Designing a nanobody against polyhydroxyalkanoic acid synthase

Our target is polyhydroxyalkanoic acid synthase from Comamonas, possibly just one domain of it: MSQILIERQHALGLPVVRQHAQTWASKASDKFGVQCRYEAGDQQDVLHFEGNGIEGQLHVTETQLRLQAQLGFLAAMFQDQIEAKLNAQFDEMLQAA

Our starting nanobody, numbered sequentially along the chain, is: QVQLVESGGGLVQAGGSLRLSCAASGFTFSSNSMWWYRQAPGKEREWVAAITSDGGSTWYADSVKGRFTISRDNAKNTVYLQMNSLKPEDTAVYYCNVVARTSSGRYVDYWGQGTQVTVSA

A model of the two together, with the target as the first chain:
């Protein structure tokens, strides 16, 4: 079983981080070959993604980003690099805020 | 410093083949997975294929499965992409890629300058 969990704190607030997360969803779709669907909520947004043996969610709140992904057999062989690419993208997203 | 240099692109008719190469330096090649991406005009870069550091496992985007083969030669610090049964929608600049950790501990994507592949109908 292979699972990625990434948690990041931020001080951007939900309206700002929502905009950044939606921009990130387009990049993640191309970078990992996944389909993304964004659902905005009152206190939390959820970005769902699925494809190429990856499925999971990014939870977006007032103060936190939390990614949880399950990797299929082939994708799991690249787990360290997938996680590294995700961390780099989150660094970039939160730095640009 | 990390350097990635792609070569082997060109103009080819649909149904044809090309073999891309990427020469790598400035990092421990045999300890890192290597990745191919492509970028068509007006689109974001999209993932194409990946290969583990020892070459033991490969992973392909659905759009290229069965047509493209990624391989590597760790003695030559080179990763390859064999592209068969090419289609016009494969037209793009092809990039090789590695994610490496800097001395500050930050992860950075490194990209080559790319090589143009153009597939005519």
């Amino acid at each position: 079983m292979s699972q990625i969990l990434i948690e990041r704190q931020h001080a951007l607030g939900l309206p700002v981080v929502r905009q950044h997360a939606q921009t990130w969803a387009s990049k993640a779709s191309d970078k990992f070959g996944v389909q993304c669907r964004y659902e905005a909520g009152d206190q939390q947004d959820v970005l769902h993604f699925e494809g190429n043996g990856i499925e999971g969610q990014l939870h977006v709140t007032e103060t936190q980003l939390r990614l949880q992904a399950q990797l299929g057999f082939l994708a799991a062989m690249f787990q360290d690099q997938i996680e590294a690419k995700l961390n780099a993208q989150f660094d970039e997203m939160l730095q640009a805020a | 410093q990390v350097q990635l240099v792609e070569s082997g692109g060109g103009l080819v008719q649909a149904g044809g083949s090309l073999r891309l190469s990427c020469a790598a330096s400035g990092f421990t090649f045999s300890s890192n997975s290597m990745w191919w991406y492509r970028q068509a005009p007006g689109k974001e870069r999209e993932w194409v294929a990946a290969i583990t550091s020892d070459g033991g496992s490969t992973w392909y985007a659905d759009s290229v499965k069965g047509r493209f083969t990624i391989s590597r030669d760790n003695a030559k610090n080179t990763v390859y992409l064999q592209m068969n049964s090419l289609k016009p929608e494969d037209t793009a600049v092809y990039y090789c890629n590695v994610v490496a950790r800097t001395s500050s501990g930050r992860y950075v994507d490194y990209w080559g300058q790319g090589t143009q592949v153009t597939v005519s109908a």

Nobody has measured binding here; every structure and outcome comes from a predictive model.

We begin with two swaps in the binder, T58N/Y107F. T58, in CDR2, only grazes the target's L74, and Y107, in CDR3, rests against its A84. Given these swaps, the model would expect binding to be about unaltered. Both new residues keep the old contacts, which suggests the tyrosine's hydroxyl adds little. The starting design remains the parent sequence, our best so far and the basis for the next step.

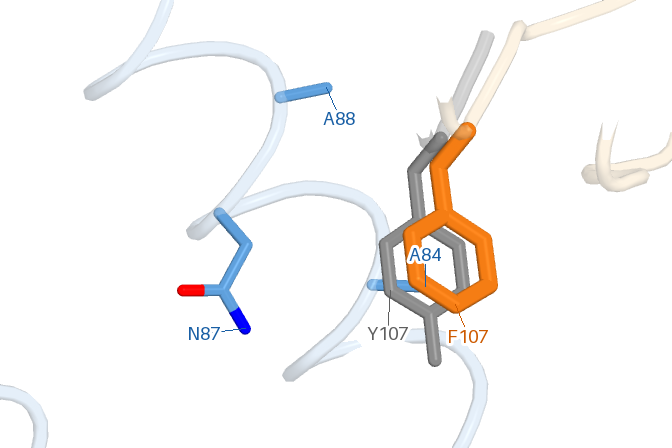
Y107F near target A84, N87 and A88, with the old side chain gray, the new one orange and target residues blue. In every panel, a dashed line is a polar contact in that particular model; the description keeps to bonds found in a majority of the models.

Next comes I51L/S57F, both in CDR2. I51 brushes the target's F78, and S57 lies against its M77. There is reason to expect that this pair makes binding neither stronger nor weaker. L51 stays marginal, while F57 keeps M77 and reaches the target's F73. That extra contact brings no evident gain, so we keep the parent sequence.

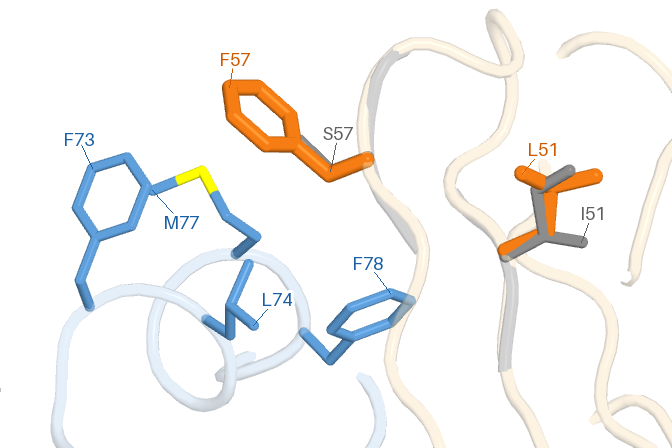
S57F and I51L with target F73, L74, M77 and F78.

Now take S57I/W59Q. S57 touches the target's M77, while W59, also in CDR2, spreads across target N52, I54, L74, A75, F78 and I82 and hydrogen-bonds to the N52 backbone. If these swaps are made, the binder is predicted to bind worse. I57 adds target F78 and binder Y107 picks up target A88, but Q59 retains only L74 and F78. A slim, polar glutamine probably cannot cover this largely hydrophobic patch as tryptophan does.

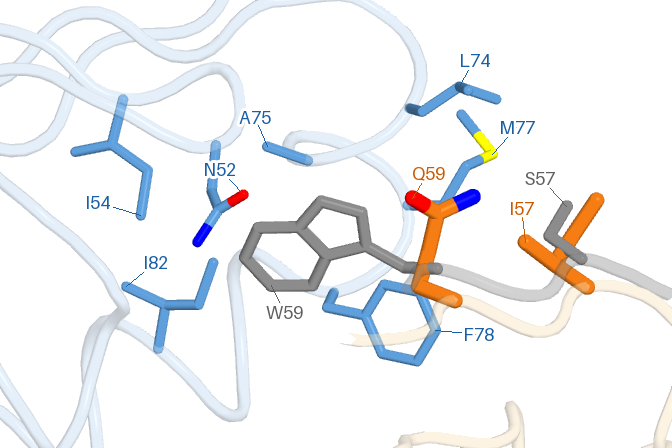
W59Q and S57I with target N52, I54, L74, A75, M77, F78 and I82.

Our next step is T52S/V99P. T52, in CDR2, sits against the target's F78, and V99, in CDR3, against its K85. As for binding, the prediction is that it becomes far looser. The model cannot place this variant reliably, so we have no contacts to read. Proline restricts the backbone and may distort CDR3, though this step cannot separate the two swaps.

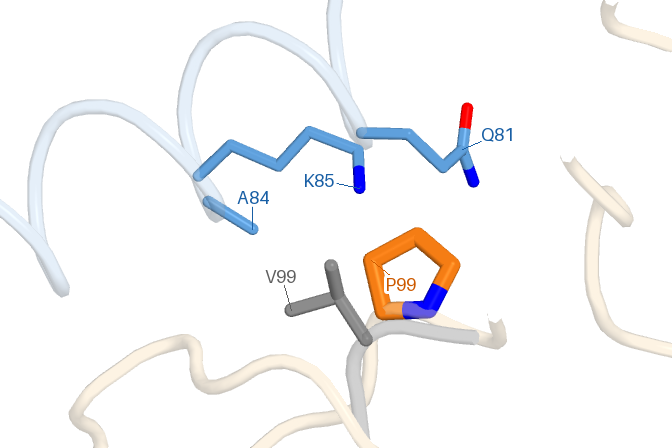
V99P laid onto the parent sequence's pose, with target Q81, A84 and K85.

Consider T58A/V99I, which changes the residue skimming target L74 and the one touching target K85. Given this pair, the model would expect improved binding. A58 is still peripheral, but I99 now meets Q81, A84 and K85 on the target helix, and binder R106 gains a salt bridge to target D91. The longer hydrophobic side chain plausibly fills the space better, although the swaps share the credit. This becomes the parent sequence.

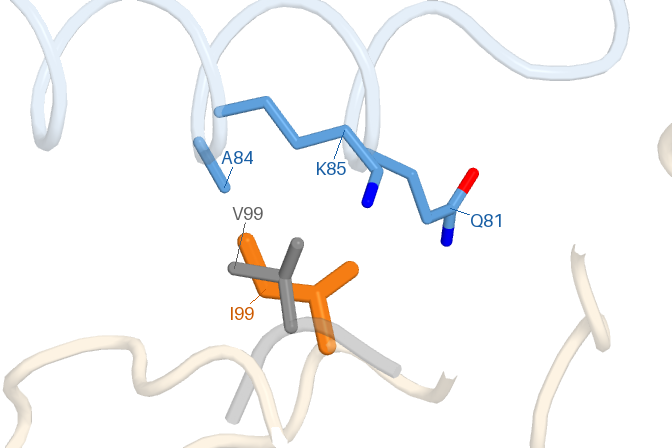
V99I with target Q81, A84 and K85.

We stay in CDR3 for Y107H/D109T. Y107 leans on the target's A84, and D109 forms a salt bridge with its K85. There is reason to expect that these swaps make binding weaker. H107 still reaches A84, but T109 has no lasting contact, and the bridge from binder R106 to target D91 also goes. Losing those charge pairs is the likely cost, and we carry neither swap forward.

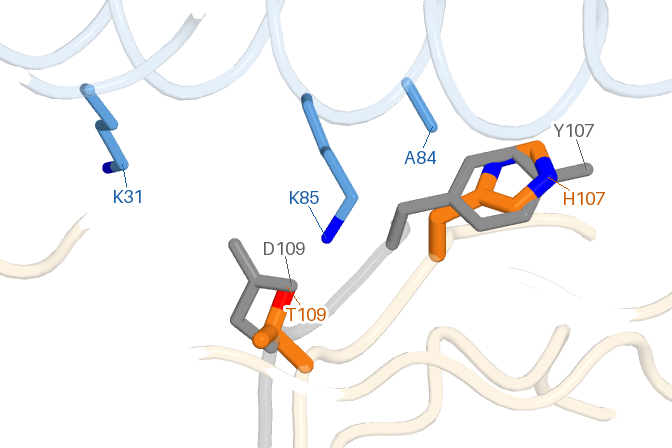
Y107H and D109T with target K31, A84 and K85.

Then we have S33E/Y107F. S33, in CDR1, touches the target's F78, and Y107 its A84. If both swaps are made, the binder should, by prediction, bind worse. F107 keeps A84, while E33 keeps F78 and adds a hydrogen bond to target Q81. Since Y107F looked harmless earlier, suspicion falls on the glutamate. Confining a charge beside a phenyl ring may cost more than the hydrogen bond repays.

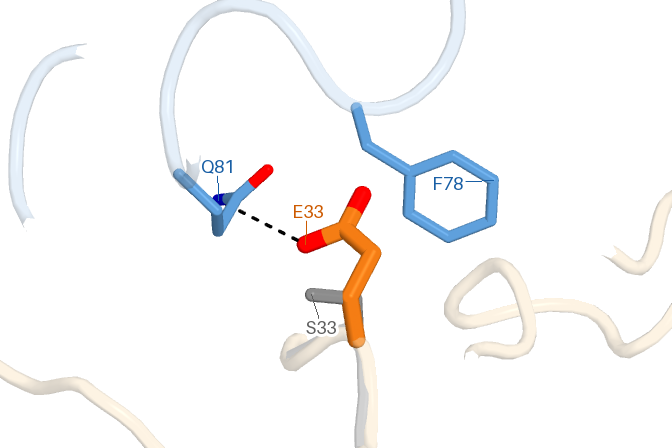
S33E with target F78 and Q81.

Now we try S33G/I99G/R106Y. S33 contacts target F78, I99 covers target Q81, A84 and K85, and R106, in CDR3, pairs with target D91. Here the model has the binder holding on far more loosely. Both glycines merely graze Q81, and Y106 finds no stable partner. Binder W35 gains a hydrogen bond to Q81, but that apparently cannot make up for the missing packing and salt bridge.

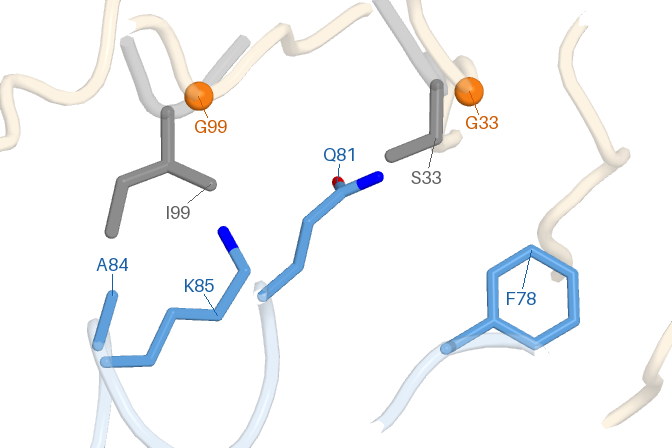
I99G and S33G with target F78, Q81, A84 and K85.

Next is A58M/I99S. A58 sits at the fringe by target L74, while I99 lies along target Q81, A84 and K85. Given these swaps, the model would expect diminished binding. M58 only skims L74 and F78, and S99 trades the isoleucine's packing for a hydrogen bond to K85. Binder Y107 gains target N87, but binder E44 and D62 lose their contacts with target K27 and N52, respectively. Position 99 seems better served by hydrophobic bulk than by a small polar group.

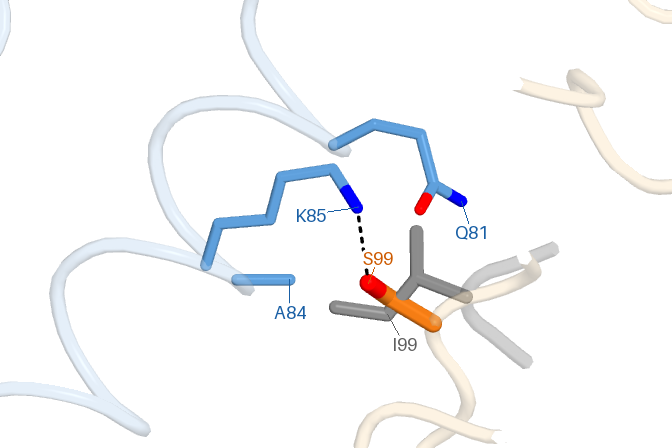
I99S with target Q81, A84 and K85.

With Y107D/D109H, we replace the ring over target A84 and the acid paired with target K85. There is reason to expect that this makes binding much weaker. No dependable pose emerges, so any explanation is tentative. Aspartate offers little to an alanine's methyl group, and histidine cannot supply the negative charge that suits a lysine. The parent sequence stands.

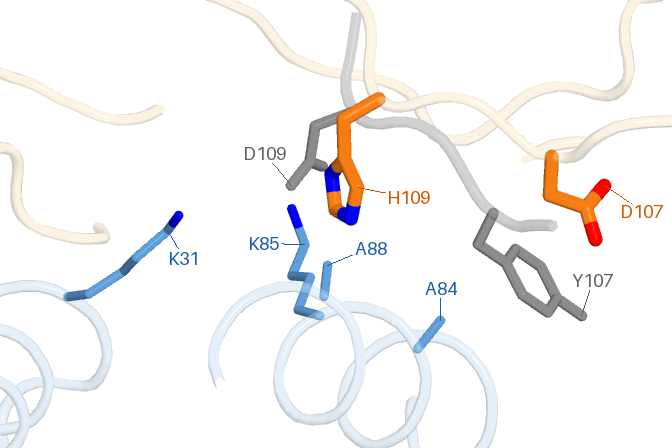
Y107D and D109H laid onto the parent sequence's pose, with target K31, A84, K85 and A88.

Let us turn to S33I/I99V. S33 rests on target F78, and I99 spans target Q81, A84 and K85. If we make these swaps, the binder is expected to bind worse. I33 touches F78 and Q81, and binder Y37 gains contact with K85, but V99 falls short of A84. That fits the idea that isoleucine's extra carbon helps, though a bulkier residue at 33 may also be a burden.

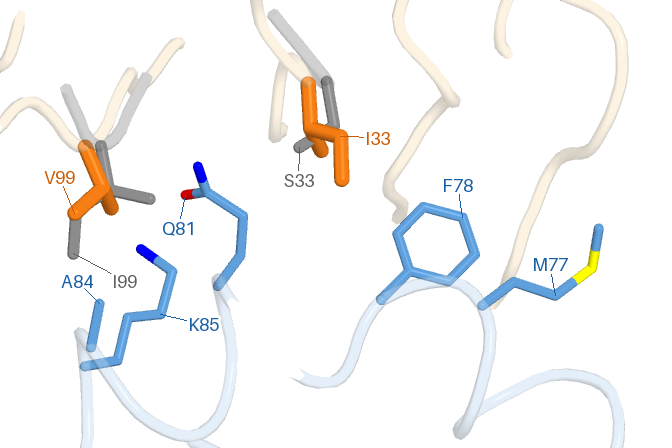
I99V and S33I with target M77, F78, Q81, A84 and K85.

Now comes W35F/A50I. W35, in CDR1, contacts the target's F78, Q81 and K85, and A50, in CDR2, its F78. For this pair, the prediction is tighter binding. F35 gives up F78 and reaches target F32, while I50 covers F78 and Q81. Binder W59 also gains F32, though it loses its hydrogen bond to target N52; binder W47 loses N52, and binder S33 loses F78. Shrinking one side chain while enlarging another may give a snugger hydrophobic fit. We adopt both into the parent sequence.

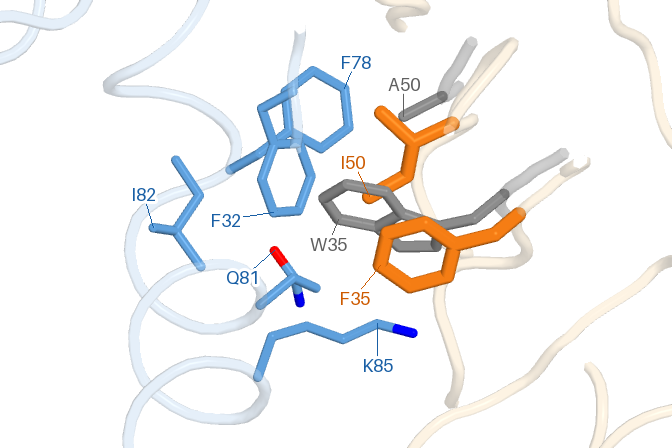
W35F and A50I with target F32, F78, Q81, I82 and K85.

Back in CDR3, we make N97Q/Y107F. N97 hydrogen-bonds to the target's K85, and Y107 covers its A84. Given these swaps, the model would expect greatly diminished binding. It cannot settle on a bound arrangement. Y107F was tolerated in the starting design, so the likelier cause is glutamine, whose extra length may carry the amide out of position for K85.

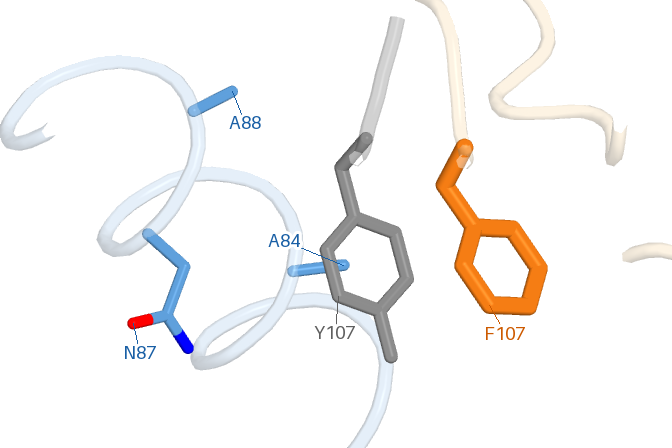
Y107F laid onto the parent sequence's pose, with target A84, N87 and A88.

Take F35G/Y107W/D109E next. F35 touches target F32, Q81 and K85, Y107 touches target A84, and D109 bridges to K85. There is reason to expect that this combination makes binding far weaker. Again there is no trustworthy pose. Glycine probably leaves a cavity where the ring was, but the larger residues at 107 and 109 could also contribute, even though glutamate preserves the charge.

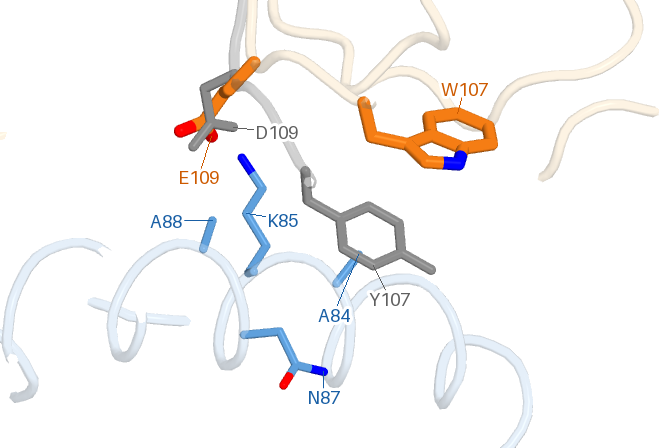
Y107W and D109E laid onto the parent sequence's pose, with target A84, K85, N87 and A88.

We move to I99D/Y107F. In the current parent sequence, I99 lies against target A84 and K85, and Y107 against A84. If these swaps are made, the model says the binder will bind much worse. You might imagine aspartate pairing with K85, but no convincing complex forms. Position 99 probably faces the hydrocarbon part of the lysine, where a nonpolar side chain is more at home.

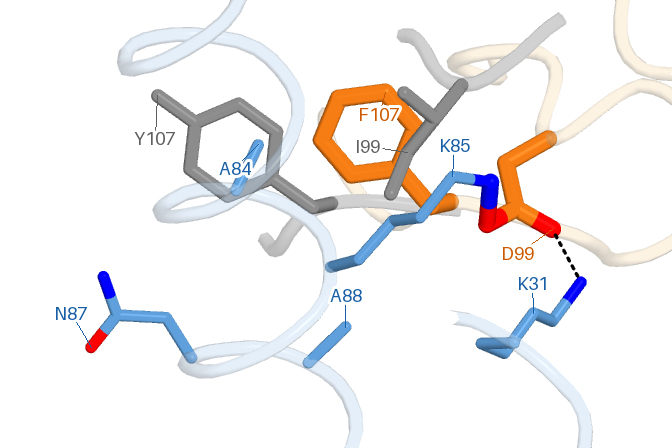
I99D and Y107F with target K31, A84, K85, N87 and A88.

Then there is A58Y/R106H. A58 brushes target L74 and F78, and R106 by now only just reaches target D91. As to binding, it is predicted to be far looser. Y58 grazes F78 and H106 hydrogen-bonds to D91, but binder F35, W47 and W59 all lose target F32. That loss may be the cost, although the local contacts do not show which swap causes it. We keep the parent sequence.

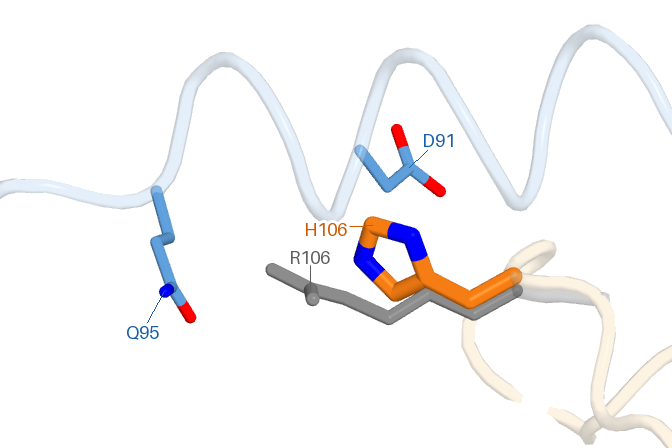
R106H with target D91 and Q95.

Now consider T52S/A100L/S104T. T52 rests against the target's F78, while A100 and S104, in CDR3, have no persistent target contact. Given these swaps, the model would expect improved binding. S52 keeps F78, binder S57 now reaches it too, and L100 and T104 still make no lasting contact. These small changes do not clearly explain the gain, but they do suggest that proline was the trouble in T52S/V99P. All three swaps are kept.

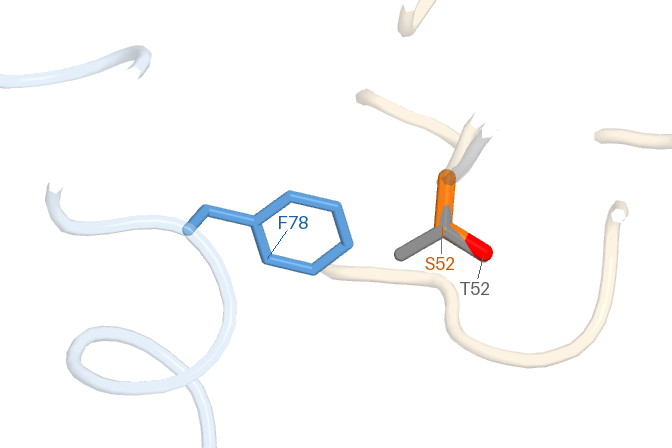
T52S with target F78.

That gives us the best design overall, carrying W35F/A50I/T52S/T58A/V99I/A100L/S104T, with a confidently modelled interface and far better predicted binding than the start: QVQLVESGGGLVQAGGSLRLSCAASGFTFSSNSMFWYRQAPGKEREWVAIISSDGGSAWYADSVKGRFTISRDNAKNTVYLQMNSLKPEDTAVYYCNVILRTSTGRYVDYWGQGTQVTVSA

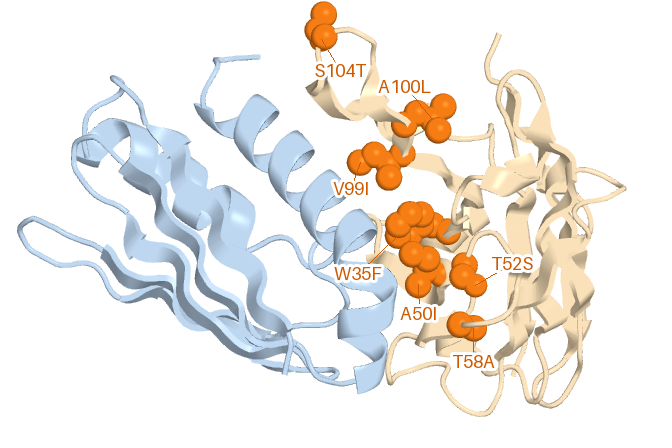
The final complex, with the target pale blue, the binder pale orange and side chains that differ from the start as orange spheres.

So what does this target want? The predictions favor hydrophobic cover for its helical face around F78 and for its loop residue F32. On the binder, that means a broad tryptophan at 59, phenylalanine at 35 together with isoleucine at 50, and small residues such as serine at 33 and 52. Around target K85, they favor a division of labor: binder I99 lies against the lysine and A84, while binder Y37, N97 and D109 supply hydrogen bonds and a negative charge. Binder position 107 suits tyrosine or phenylalanine over target A84, and arginine at 106 can pair with target D91.

Since the swaps always come in groups, the warnings are inferences. The predictions argue against glycine at binder position 35, against proline, glycine or polar residues at 99, and against lengthening N97, replacing D109 or giving up W59. Extra bulk at 33 or 58 accompanies weaker predicted binding, and a new hydrogen bond does not seem to repay lost hydrophobic packing.